The starting design is an 82-residue minibinder with four helices, set against a universal stress protein from Streptomyces.

Target sequence: MTENATAPRPVIVAGVDGSPTSREALRWAAEEARLRAATLRVVCGWEWSSPFNLIGPALEYAAPDADTPSMEELTRARAEELIGETLGEEPGVPVEVRVVQGPATRVLVDASEGATLLVVGTRGHSGIKGAVLGSVSRHVTQHARCNVVVVRDSRDLAAGE

Starting binder: SKKEKIKSILFKLLDLVQNFDEVGDEEFDKKVLEYFKEAYNLLKSKKEQRKIADEFLDEVEDDSAQEAFQLVLYFFEFAAKQ

The predicted pose of the binder on its target:
């Protein structure tokens, strides 16, 4: 292949599921993206559920005429904040943020299509030793359309014998 | 401590969200706003709000993570409007 034809940049997807363990997954994915000259694609799911249909309007009523951002806008803003807090102002790779309506399992499986890697955390403070996978990481390892990296919580690694 | 009290309120909020059908819509809204106000009054620093929220999110069960995350987003919006 001549250097006149540019292959598409690899894409490494990092799933951010709203937990702080997503920070470790995000940091790992960014480092891997740097090593591969890949785009880091940060993917967050969100969905309406019945209780949240009530909270947004209640906030808007309590402060009328203040814009209440949509859940999509709130999710995007938080993801960008996590990226800044975790990776700093200069992450060293192109970063894309994708906020998608749907349960995290479906959103991440869909996002893995065409990606080089899907990177997720192990999940949670179950108190069970670090061999335990959360439901999202278990689902994506079974169903993803690319290789999956499950990033273990450093506390789980320290707790192992 | 203040941190543990605030996390307790966040867990009560999560429980309320997950069991909203056990209260009427009007009662649910009222309780959510009361809990948000209580947590805000204990914790007015944005930096500490985020730190404690991150600890809370780290402590929730995996199956509750998305709901807890969305709850925290609404708490931050409530706090910003104060």

Binder helices 1, 2 and 4 cover a hydrophobic stretch of the target that includes P51, F52, L54, I55 and L59. Helix 3 faces the target's charged R23, R78 and E81. All structures and binding effects here are computed, not measured. Each candidate is compared with the reference, the best design so far.

## Candidate 1: F76->E

F76, on binder helix 4, has no steady target contact. What does glutamate do here?

Prediction: The mutation is predicted to improve binding and joins the reference. E76 forms a salt bridge with target R78, and binder R50 gains one with target E85. Charge pairing probably explains the gain.

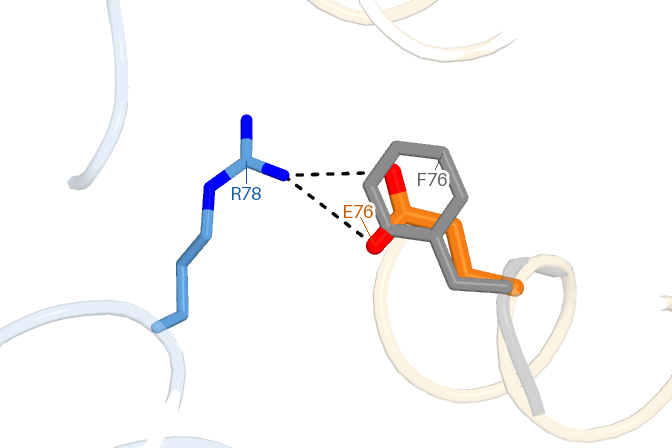
F76->E beside target R78, with the old side chain gray, the new one orange and target residues blue. Throughout, dashed lines are the polar contacts of just the one model drawn; the text goes by what most predictions agree on, which may be fewer bonds.

## Candidate 2: L71->G

L71, on helix 4, rests against target F52. What happens without its side chain?

Prediction: Predicted affinity falls sharply, and no reliable pose emerges. Glycine probably removes hydrophobic packing and loosens the helix.

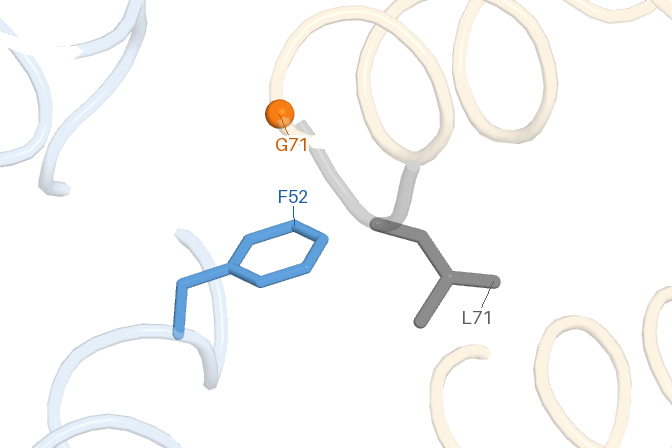
L71->G, laid onto the reference's pose, near target F52.

## Candidate 3: F28->Y

F28, on helix 2, touches target L54 and I55. Does adding a hydroxyl matter?

Prediction: Predicted binding is about the same, so F28 stays. Tyrosine hydrogen-bonds to the backbone of target P51 but leaves I55, and binder L71 loses target F52. These changes may cancel.

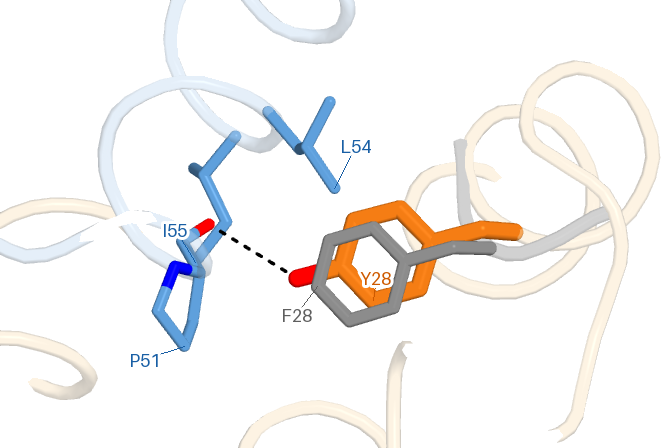
F28->Y with target P51, L54 and I55.

## Candidate 4: E67->V

E67, on helix 4, lies against target F52. How does hydrophobic valine compare?

Prediction: The calculation has no clear preference, and the reference stands. Valine still touches target F52, and added contacts elsewhere bring no evident benefit.

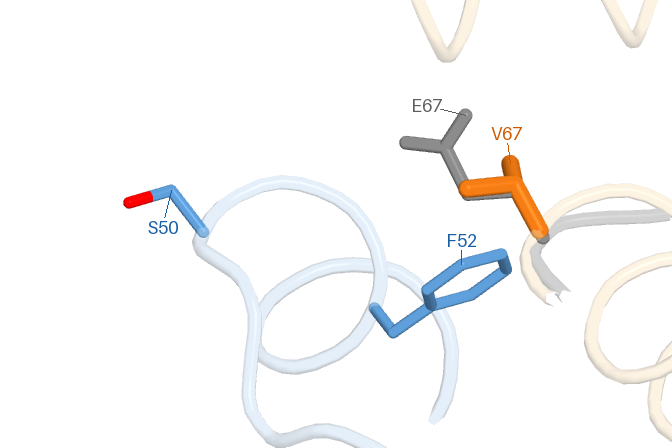
E67->V with target S50 and F52.

## Candidate 5: E67->Q

What if that glutamate beside target F52 becomes glutamine?

Prediction: This candidate is predicted to bind better and becomes the reference. Q67 retains target F52, while binder D25 reaches target L54 and binder K81 hydrogen-bonds to the backbone of target A66. Valine also removes the charge and gains these contacts, so neither change explains glutamine's advantage.

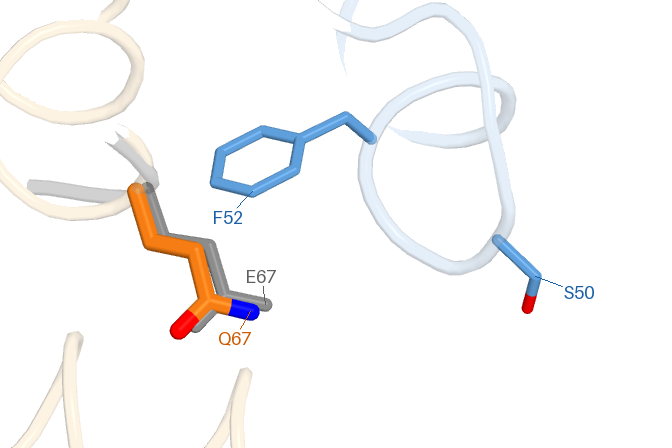
E67->Q with target S50 and F52.

## Candidate 6: L71->G

With Q67 now in the binder, L71 still touches target F52. How does glycine fare in this setting?

Prediction: It is again strongly disfavored by the calculation, with no dependable pose. The need for leucine's packing or helical support seems to persist.

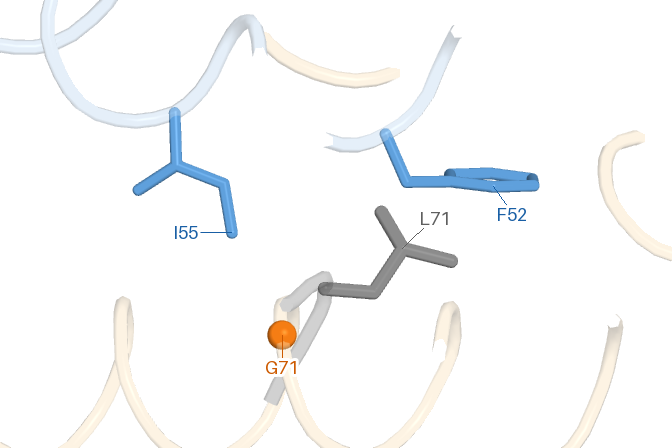
L71->G near target F52 and I55.

## Candidate 7: R50->N

R50, on helix 3, forms salt bridges with target E81 and E85 but lies near the target's positive R23 and R78. What follows from a neutral asparagine?

Prediction: The mutation is predicted to impair binding severely. N50 has no steady contact, and binder D62 and Q66 lose contacts too. The bridges apparently outweigh the repulsion.

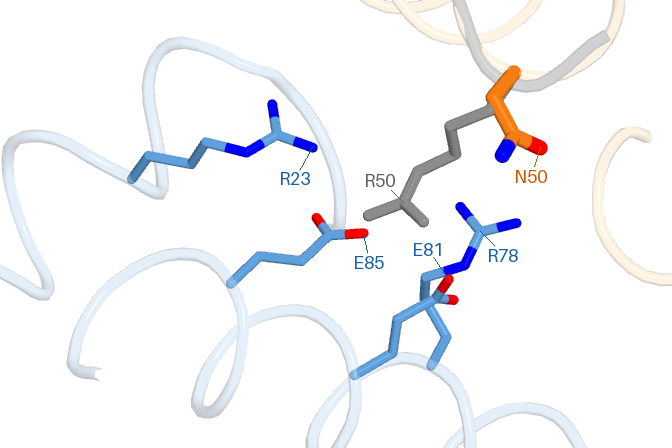
R50->N with target R23, R78, E81 and E85.

## Candidate 8: K44->D

K44 sits in a binder loop without lasting target contact. Does reversing its charge register?

Prediction: Predicted affinity holds level, and K44 stays. Aspartate also finds no partner, which probably explains the result, although binder L33 now touches target A58.

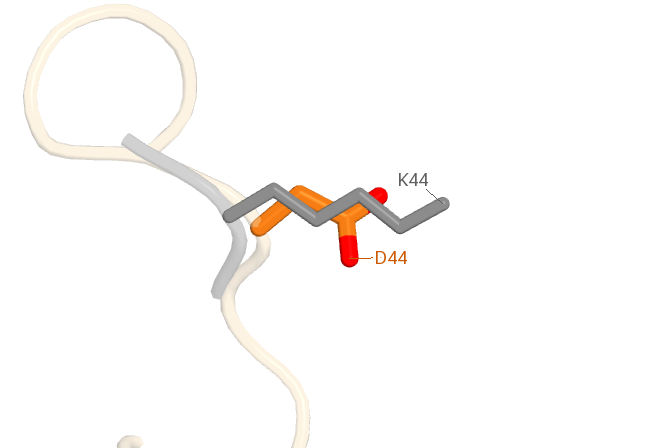
K44->D, with no target residue near enough to draw.

## Candidate 9: Q70->L

Q70, on helix 4, sits among target W46, F52 and M71 and hydrogen-bonds to the backbone of target E47. How does leucine suit this site?

Prediction: The candidate is predicted to bind far worse and cannot be placed with confidence. Leucine cannot make that hydrogen bond, one plausible cost.

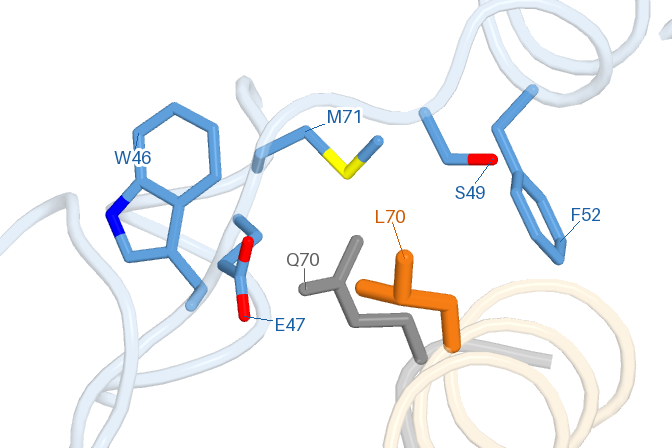
Q70->L with target W46, E47, F52 and M71.

## Candidate 10: L73->F

L73, on helix 4, nestles against target M71, L74, T75 and R78. What does an aromatic ring do here?

Prediction: Predicted affinity falls steeply, leaving the pose uncertain. The ring may be too bulky for the space.

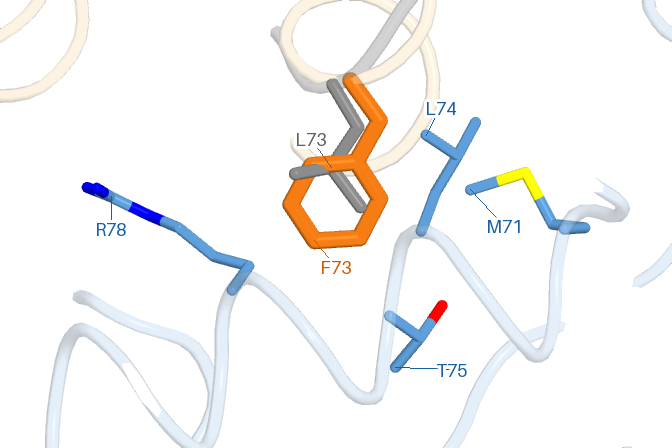
L73->F with target M71, L74, T75 and R78.

## Candidate 11: Y74->L

Binder Y74, on helix 4, spans target F52, I55, G56, L59, M71 and L74. What comes of a smaller leucine?

Prediction: Computed binding is essentially unchanged, and tyrosine stays. Leucine gives up target G56 and L74, but the remaining hydrophobic packing seems sufficient.

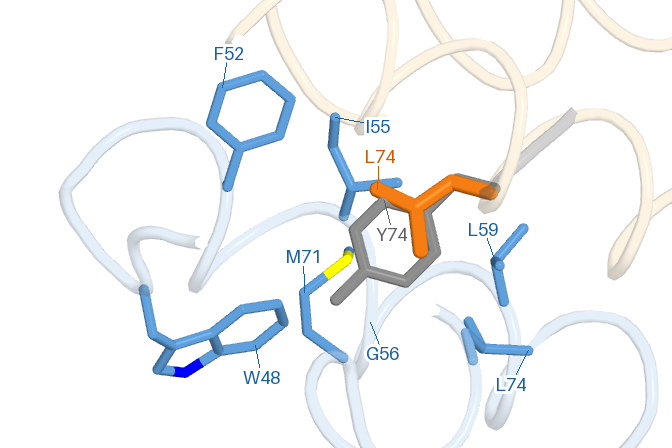
Y74->L with target F52, I55, G56, L59, M71 and L74.

## Candidate 12: Q70->K

Binder Q70 touches target W46, F52 and M71 and bonds to the backbone of target E47. Can lysine, another hydrogen-bond donor, stand in?

Prediction: Lysine is heavily disfavored by the calculation. It keeps the backbone bond and adds a bond to target S49, but leaves W46, while binder D62 and D63 lose hydrogen bonds. Glutamine's shape and neutrality probably matter alongside its bonding.

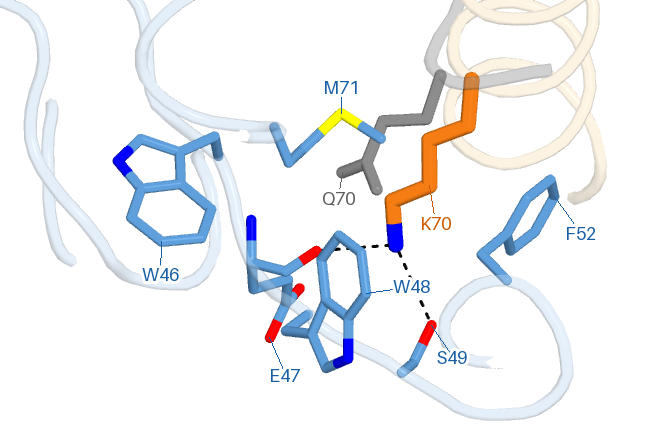
Q70->K with target W46, E47, S49, F52 and M71.

## Candidate 13: L57->R

L57, on helix 3, touches target S19, and its backbone hydrogen-bonds to target R123. What does arginine bring?

Prediction: The change is predicted to impair binding. R57 forms a salt bridge with target D17 but loses both earlier contacts and approaches target R78. Those losses and the repulsion may outweigh the bridge.

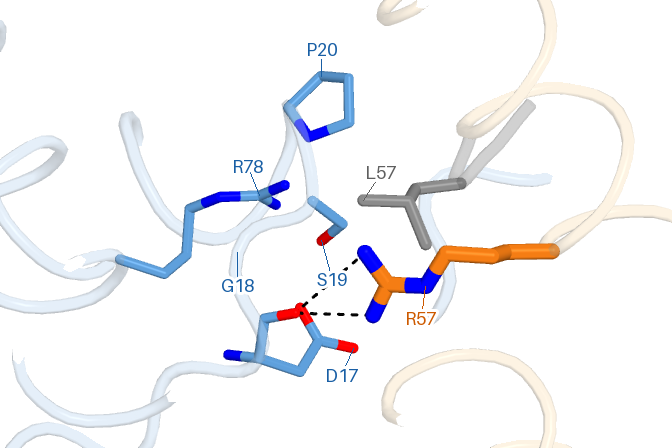
L57->R with target D17, S19 and R78.

## Candidate 14: E77->V

E77, on helix 4, lies against target L59 and P69. How does valine fare?

Prediction: Predicted affinity rises, and V77 joins the reference. It keeps both contacts and adds target L74, while binder K81 gains target L59. A nonpolar side chain likely suits these hydrophobic neighbors better than a charge.

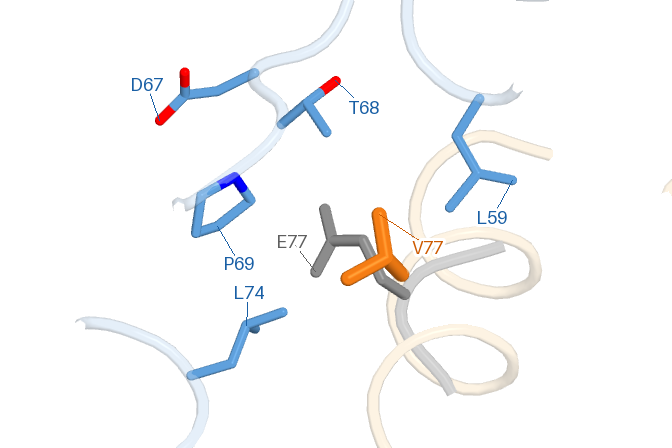
E77->V with target L59, P69 and L74.

## Candidate 15: L73->K

Binder L73 now touches target M71, L74 and R78. What about a flexible lysine?

Prediction: This variant is predicted to bind much worse, with no trustworthy pose. A positive charge probably fits poorly between hydrophobic residues and an arginine.

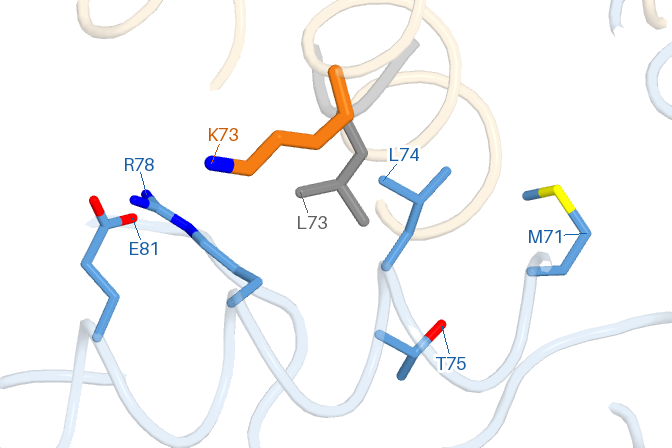
L73->K with target M71, L74, R78 and E81.

## Candidate 16: L73->F

With V77 in the binder, can phenylalanine replace L73 against target M71, L74 and R78?

Prediction: Once more, predicted affinity falls a long way and the pose is unresolved. Hydrophobicity alone seems insufficient without leucine's size and shape.

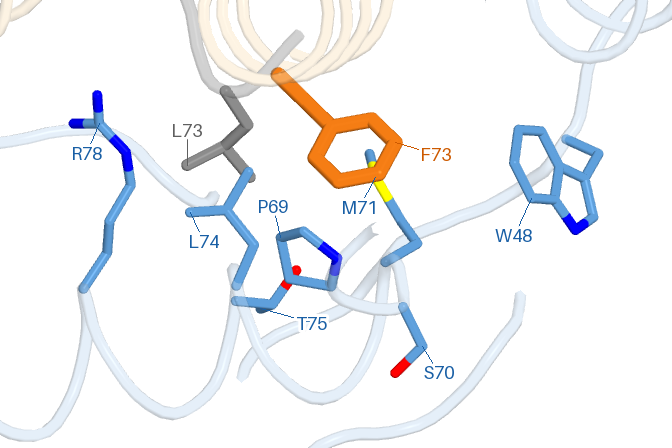
L73->F with target M71, L74, T75 and R78.

## Candidate 17: Y74->F

Binder Y74 still spans target F52, I55, G56, L59, M71 and L74. What happens without its hydroxyl?

Prediction: The candidate is predicted to bind worse. F74 loses target L74, binder L73 loses target M71, and binder L57 loses its bond to target R123. Leucine also lacks the hydroxyl and the L74 contact yet is tolerated in an earlier reference, so the cause is unclear.

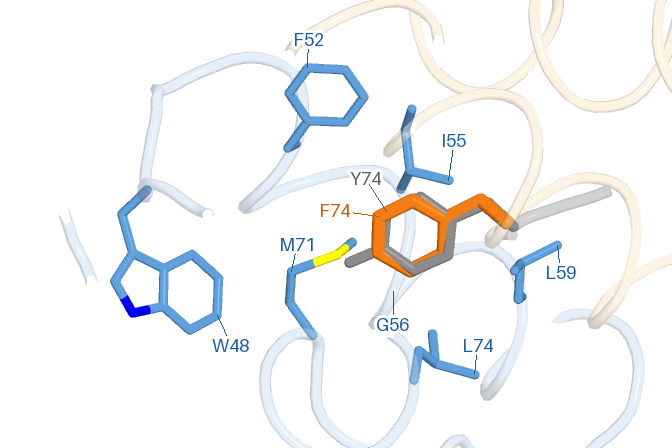
Y74->F with target F52, I55, G56, L59, M71 and L74.

## What the target wants

The best design is candidate 14, carrying E67->Q + F76->E + E77->V. It is predicted to bind far better than the start, with a confidently modelled interface.

Final binder: SKKEKIKSILFKLLDLVQNFDEVGDEEFDKKVLEYFKEAYNLLKSKKEQRKIADEFLDEVEDDSAQQAFQLVLYFEVFAAKQ

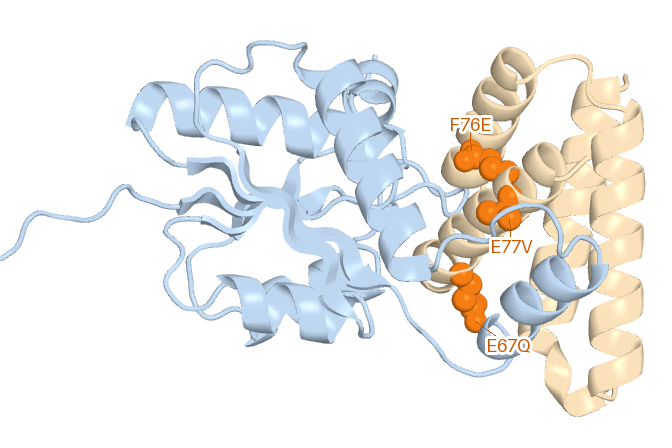
The final complex, with the target pale blue, the binder pale orange and the mutated side chains as orange spheres.

The predictions favor hydrophobic packing along binder helix 4: leucine at 71 against target F52, leucine at 73 against target M71 and L74, tyrosine or leucine at 74, and valine at 77. They also favor neutral glutamine at binder positions 67 and 70, the latter bonding to the target backbone. At the charged patch they prefer complementary partners, with binder E76 meeting target R78 and binder R50 meeting target E81 and E85.

The binder changes to avoid, by these calculations, are glycine at 71, phenylalanine or lysine at 73, leucine or lysine at 70 and asparagine at 50. Arginine at 57 and phenylalanine at 74 carry smaller predicted costs.